Student: The target is a Nif11 domain-containing protein from bacteria, and the binder is a nanobody of 114 residues. Each chain is numbered straight through from 1, not by an antibody scheme.
Target sequence: MDIKAKIEELVKKAQTDKNFAANFAANPIKAIKDAMGINLPDDQLNAIVAGVKTKLNLDKASGLLGSAAKKLF
Starting nanobody sequence: QVQLVESGGGLVQAGGSLRLSCAASGSISSFYVTGWYRQAPGKQRELVAAIIYNEYIMYADSVKGRFTLSRDNAKNTVYLQMNSLKPEDTAVYYCNVRNSREYWGQGTQVTVSS
Where do the two meet?

Tutor: On a helical face of the target. One end holds I3, K4, I7 and E8; the middle holds D43, Q44, N46, A47, A50 and G51; the far end holds T54, K55, L58 and S62. It is mostly greasy, with polar and charged groups around it. On the nanobody, Y32 in CDR1 lies over the target's D43, N46 and A47. From CDR2, I52 and Y53 reach the middle, Y56 meets K4, I7 and E8, and M58 covers the far end. Framework residues L47 and D61 meet the target's L58 and S62. Both the modelled complexes and the verdict on each change are inferred by structure prediction; nothing here is measured.

Student: Start with A50->V in CDR2. What does a slightly larger side chain do?

Tutor: This mutant is predicted to bind better than the starting design, so it becomes the incumbent. A50 has no steady contact with the target, while V50 just reaches the target's T54. The added greasy bulk may help a little, but so thin a contact doesn't fully explain the gain.

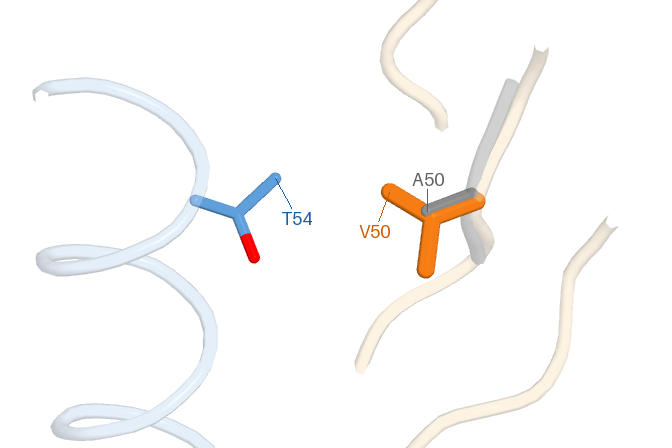
Close-up of A50->V, with the old side chain in gray, the new one in orange and the target's T54 in blue. Here and below, any dashes link polar atoms that lie close in one sampled model; a bond that most other predictions lack is treated as absent in the text.

Student: Next, a mutant with two changes: Y32->L in CDR1 and Y56->G in CDR2.

Tutor: It is predicted to bind much worse, and the incumbent stays. Y32 covers the target's D43, N46 and A47; Y56 touches K4, I7 and E8 and hydrogen-bonds to E8. In the mutant, neither new residue is placed with confidence. Both changes remove an aromatic ring, which is a likely reason, but the pair can't show which loss matters more.

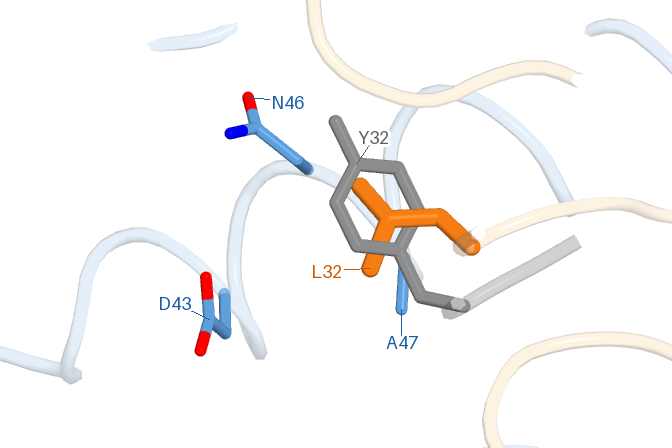
Close-up of Y32->L, with the target's D43, N46 and A47.

Student: What about Y53->R together with Y56->F, both in CDR2? The arginine brings a positive charge.

Tutor: That mutant is predicted to bind much worse, so the incumbent is unchanged. R53 does form a salt bridge with the target's D43 and still touches I3 and A47, but it gives up Q44 and the tyrosine's hydrogen bond to D43. F56 keeps K4 and I7 yet loses E8, both the contact and the hydrogen bond. Phenylalanine has no hydroxyl, which probably accounts for that last loss. The new salt bridge evidently doesn't make up for whatever the pair costs.

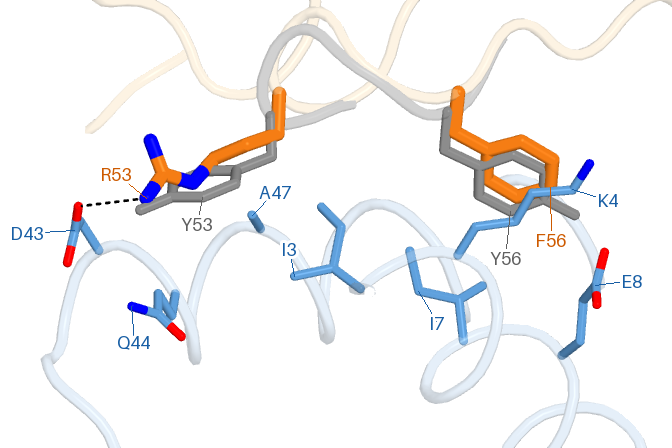
Close-up of Y53->R and Y56->F, with the target's I3, K4, I7, E8, D43, Q44 and A47.

Student: Now Y56->W by itself. It is still aromatic, only larger.

Tutor: It is predicted to bind worse, and the incumbent holds. W56 touches the same three target residues, K4, I7 and E8, but the hydrogen bond to E8 is gone. Nearby, the nanobody's I52 also loses its contact with I7. With no other change in play, this suggests that an aromatic ring alone isn't enough at 56, and that the tyrosine's hydroxyl counts.

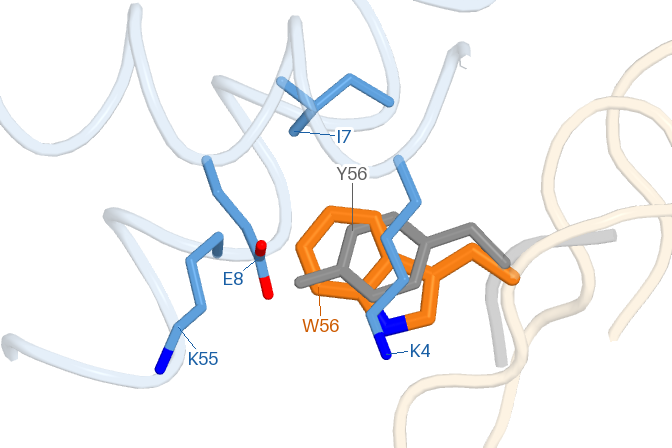
Close-up of Y56->W, with the target's K4, I7, E8 and K55.

Student: And Y32->E alone, putting a negative charge in CDR1?

Tutor: This mutant is predicted to bind much worse; the incumbent stays. The tyrosine's contacts with the target's D43, N46 and A47 have no confident replacement. Glutamate lacks the ring and would bring a negative charge towards D43, also negative, so a poor fit is plausible.

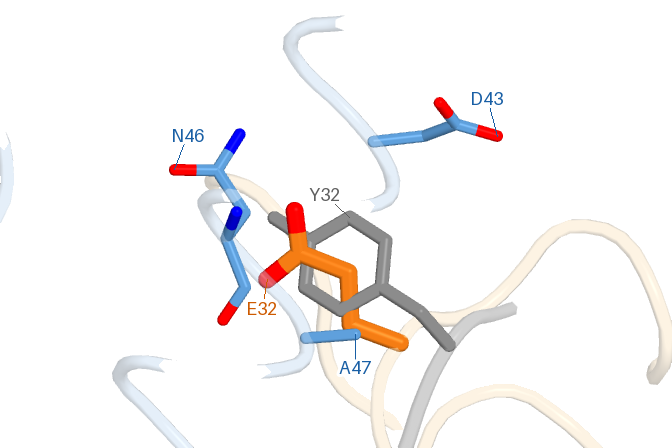
Y32->E laid onto the earlier design's pose, with the target's D43, N46 and A47.

Student: Next come V33->Y in CDR1 and M58->L in CDR2, made together.

Tutor: The mutant is predicted to bind better, and it becomes the new incumbent, carrying V50, Y33 and L58. V33 only grazes the target's A50, whereas Y33 settles against it and hydrogen-bonds to T54. L58 keeps the methionine's contacts with T54, K55 and L58 of the target but drops G51, and I52 loses I7 and G51. The new tyrosine contacts are the visible gain, though the pair doesn't isolate their share.

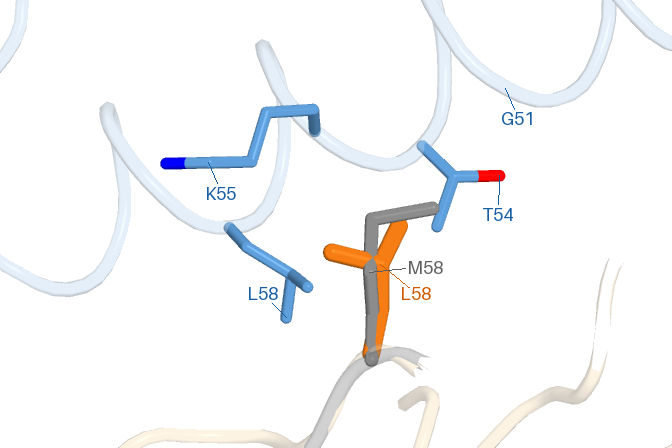
Close-up of M58->L, with the target's G51, T54, K55 and L58.

Student: I52->L in CDR2 looks tiny: same atoms, different branching.

Tutor: Even so, it is predicted to bind much worse, and the incumbent stays. In the incumbent, I52 touches only the target's A47, and L52 can't be placed with confidence. One lost contact hardly explains so large a drop. The side chain's shape may matter here, since size and greasiness barely change.

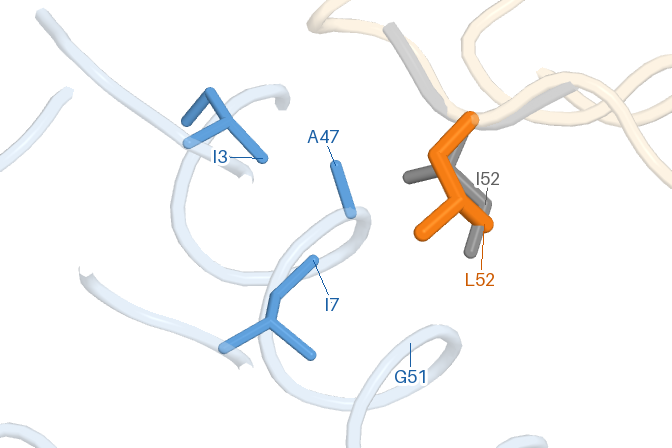
I52->L laid onto the earlier design's pose, with the target's I3, I7, A47 and G51.

Student: Back in CDR1, what do Y32->R and Y33->T do together?

Tutor: They give a mutant predicted to bind much worse; the incumbent is kept. Y32's contacts with the target's D43, N46 and A47 are no longer modelled with confidence, nor is Y33's contact with A50 or its hydrogen bond to T54. Arginine's charge is opposite to D43's, yet that doesn't rescue the pair. Losing two aromatic rings at once is the simplest reading.

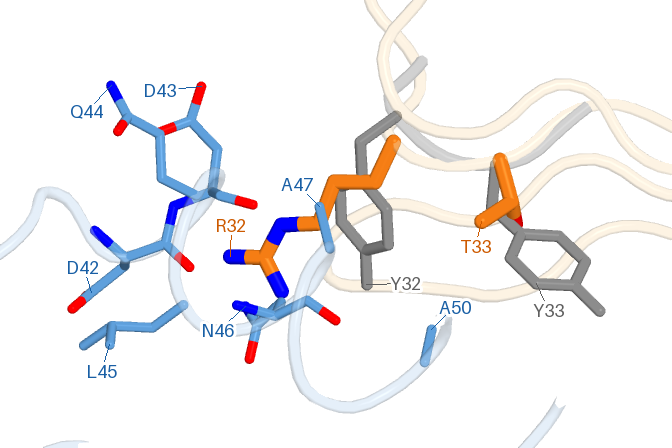
Y32->R and Y33->T laid onto the earlier design's pose, with the target's D42, D43, Q44, L45, N46, A47 and A50.

Student: Then E55->D and Y59->G, both in CDR2. One keeps its charge and the other loses its whole side chain.

Tutor: This mutant is predicted to bind better and becomes the incumbent, adding D55 and G59 to the earlier changes. E55 sits close to the target's D2, which has the same charge; the shorter D55 has no steady contact, so some repulsion may be relieved. Residue 59 only brushes the target's L58 before and after. Y32 loses D43, and the nanobody's L58 loses the target's L58, so the contacts explain the gain only in part.

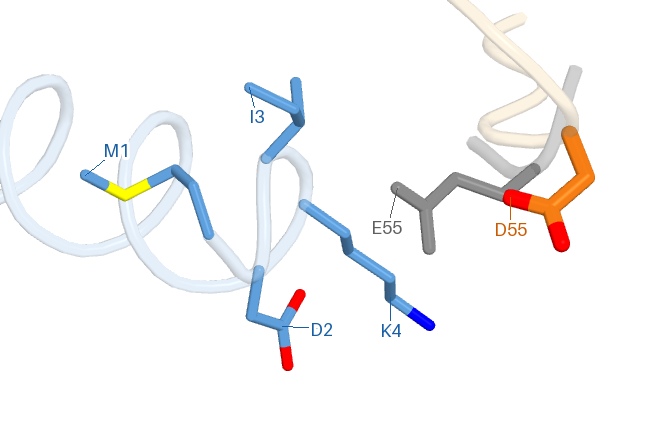
Close-up of E55->D, with the target's M1, D2, I3 and K4.

Student: I52 again, now I52->Y. Does an aromatic suit that spot?

Tutor: No; it is predicted to bind much worse, and the incumbent stays. I52 touches the target's A47, while Y52 has no confident placement. Tyrosine is much bulkier than isoleucine, so it may simply not fit.

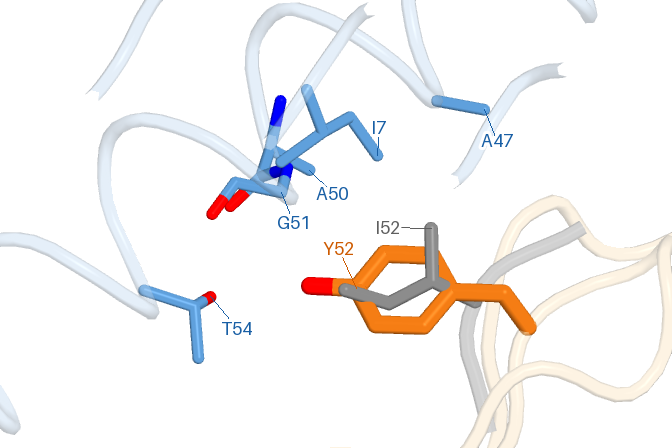
I52->Y laid onto the earlier design's pose, with the target's I7, A47, A50, G51 and T54.

Student: How does L58->F do, with a larger greasy group in CDR2?

Tutor: It is predicted to bind worse, so the incumbent remains. F58 keeps the target's T54 and K55 and adds L58; elsewhere L47 gains T54 and I52 gains I7. The one recorded loss is D61's hydrogen bond to S62. The ring's extra size may disturb that neighbour, but the contacts don't settle it.

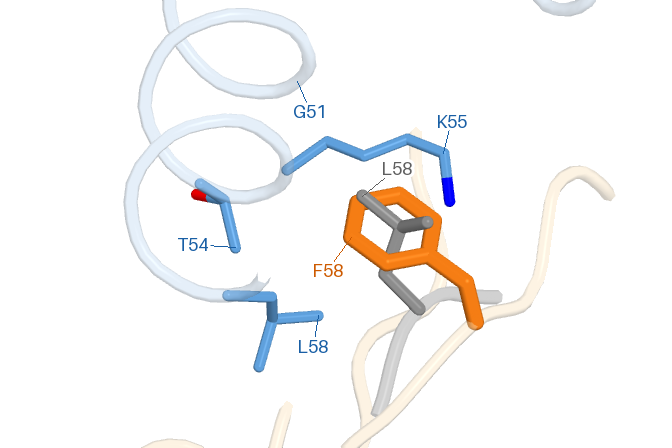
Close-up of L58->F, with the target's G51, T54, K55 and L58.

Student: Now Y33->T with Y56->Q, two polar replacements.

Tutor: The pair is predicted to bind much worse, and the incumbent stays. Y33's contact with the target's A50 and hydrogen bond to T54 disappear, as do Y56's contacts with K4, I7 and E8; neither new residue is confidently placed. Threonine and glutamine are polar but have no ring, which suggests polarity alone can't stand in for tyrosine.

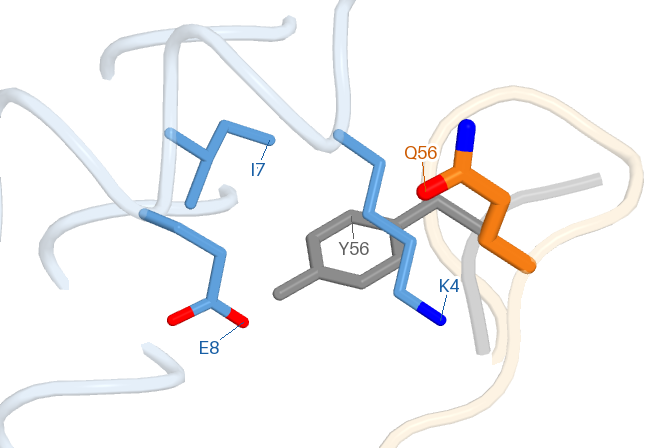
Close-up of Y56->Q, with the target's K4, I7 and E8.

Student: What of Y53->L alone?

Tutor: It is predicted to bind worse, leaving the incumbent in place. L53 still touches the target's I3 and A47 but loses D43 and Q44, along with the hydrogen bond to Q44. Leucine can serve the greasy part of this spot but has nothing to offer the polar part.

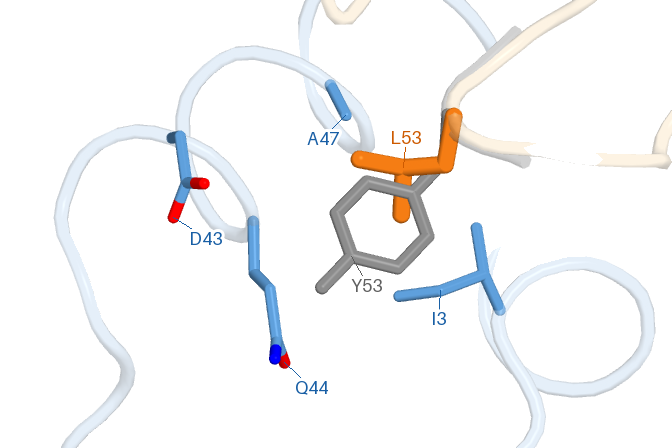
Close-up of Y53->L, with the target's I3, D43, Q44 and A47.

Student: And Y33->I with Y56->F?

Tutor: That mutant is predicted to bind much worse; the incumbent is unchanged. I33 keeps the target's A50 but not the hydrogen bond to T54. F56 keeps K4 and I7 but loses E8 and the bond to it. Much of the greasy contact survives, so the two missing hydroxyls are the likelier cost, in unknown proportion.

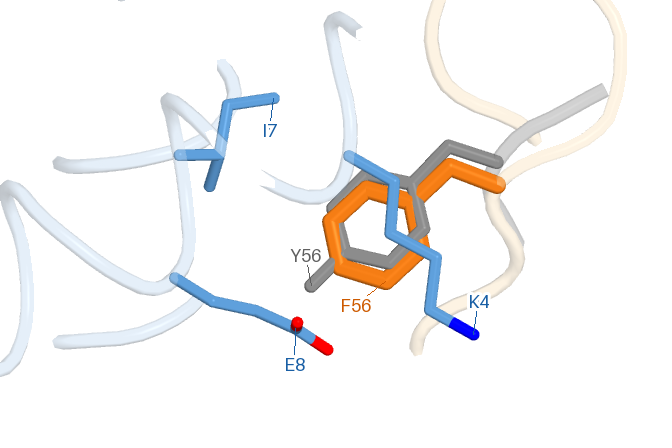
Close-up of Y56->F, with the target's K4, I7 and E8.

Student: Next, Y32->H and Y56->I.

Tutor: Predicted to bind much worse, so the incumbent stays. H32 keeps the target's N46 and A47 but loses A50. I56 touches I3 and K4, giving up I7, E8 and the hydrogen bond. L58 gains G51, while Y33 loses its bond to T54. Histidine's ring is smaller and more polar than tyrosine's, and isoleucine has no polar group for E8; either could contribute.

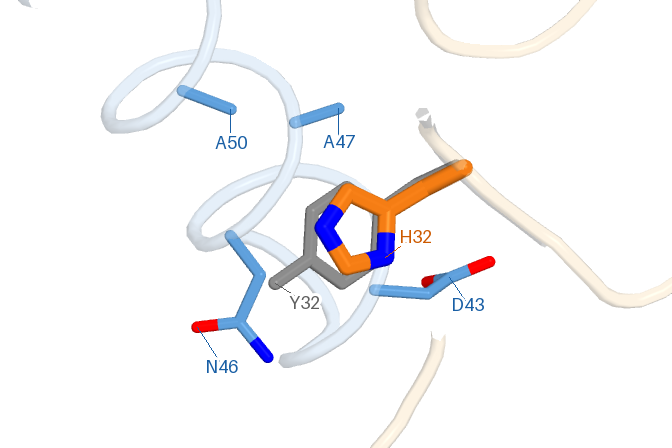
Close-up of Y32->H, with the target's D43, N46, A47 and A50.

Student: Y32->M with Y56->K: one greasy and flexible, one positive?

Tutor: This mutant is also predicted to bind much worse, and the incumbent holds. Neither M32 nor K56 is placed with confidence, so the contacts of both tyrosines are lost. K56 would bring a positive charge near the target's K4, a possible clash of charges, though E8 is there too.

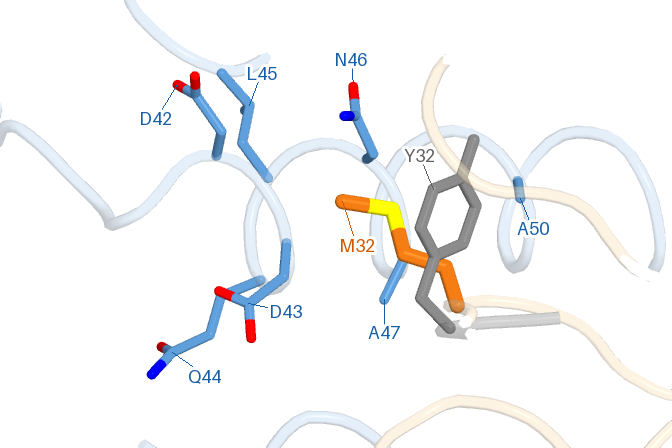
Y32->M laid onto the earlier design's pose, with the target's D42, D43, Q44, L45, N46, A47 and A50.

Student: Y32->D comes with G59->Y, which restores the starting residue at 59.

Tutor: The mutant is predicted to bind much worse; the incumbent stays. D32 has no confident placement where Y32 touches the target's N46, A47 and A50, and neither does Y59. Suspicion falls on the aspartate, small and negative near D43, because Y32->E alone also fares much worse. The pair itself doesn't prove it.

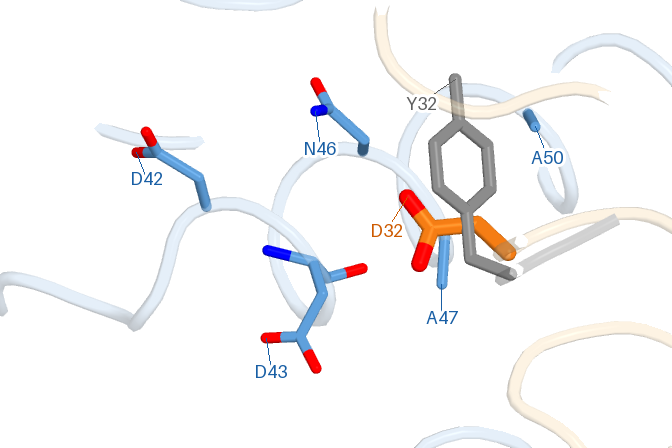
Y32->D laid onto the earlier design's pose, with the target's D42, D43, N46, A47 and A50.

Student: And Y33->F with L58->F?

Tutor: Predicted to bind much worse, so the incumbent is kept. F33 still touches the target's A50 but loses the hydrogen bond to T54. F58 gains G51 and L58, and L47 gains T54, while Y53 loses its bond to Q44. L58->F alone is predicted to be worse, but not by so much, which hints that Y33's hydroxyl matters.

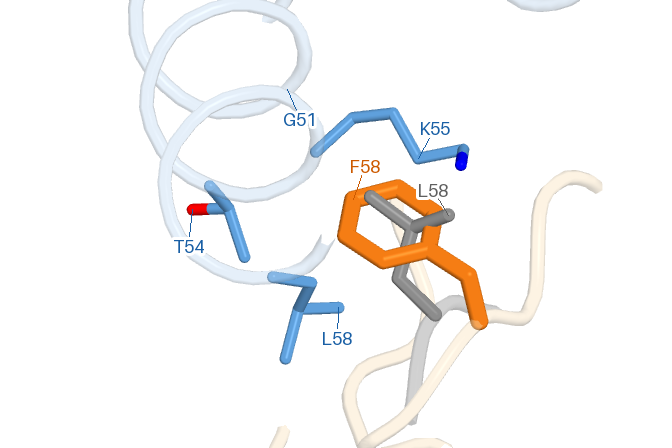
Close-up of L58->F, with the target's G51, T54, K55 and L58.

Student: So which design ends up best?

Tutor: The incumbent with V33->Y, A50->V, E55->D, M58->L and Y59->G. It is predicted to bind much better than the start, though its modelled interface is only moderately confident.
Final nanobody sequence: QVQLVESGGGLVQAGGSLRLSCAASGSISSFYYTGWYRQAPGKQRELVAVIIYNDYILGADSVKGRFTLSRDNAKNTVYLQMNSLKPEDTAVYYCNVRNSREYWGQGTQVTVSS

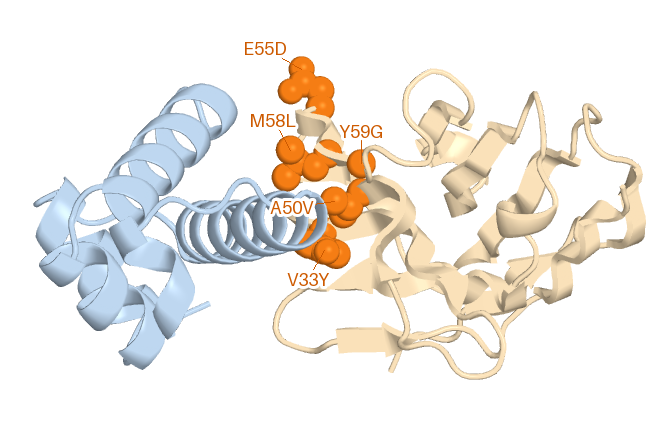
The whole final complex, with the target in pale blue, the binder in pale orange and the side chains that differ from the start as orange spheres.

Student: What does this target want from a binder?

Tutor: The predictions favor tyrosines that pair a ring with a hydroxyl. At 56, tyrosine serves the target's K4, I7 and E8; tryptophan alone is worse, and every other replacement sits in a much worse pair. At 32, keep tyrosine against N46, A47 and A50: glutamate alone is much worse, and no paired substitute does well. At 33, tyrosine for A50 and T54 looks best, though it is tested only in pairs. At 53, tyrosine spans greasy I3 and A47 and polar D43 and Q44, which leucine manages only in part.

Between them, 52 wants isoleucine, as both leucine and tyrosine are much worse. At 58, leucine is favored over phenylalanine; its edge over methionine is less sure, since it arrives with Y33. Valine at 50 helps on its own. Near the target's D2, avoid a longer negative side chain at 55, a tentative lesson because D55 comes with G59. L47 and D61 also touch the target but are never varied. Above all, avoid judging a change by contact count: L58->F gains contacts and is still predicted to bind worse.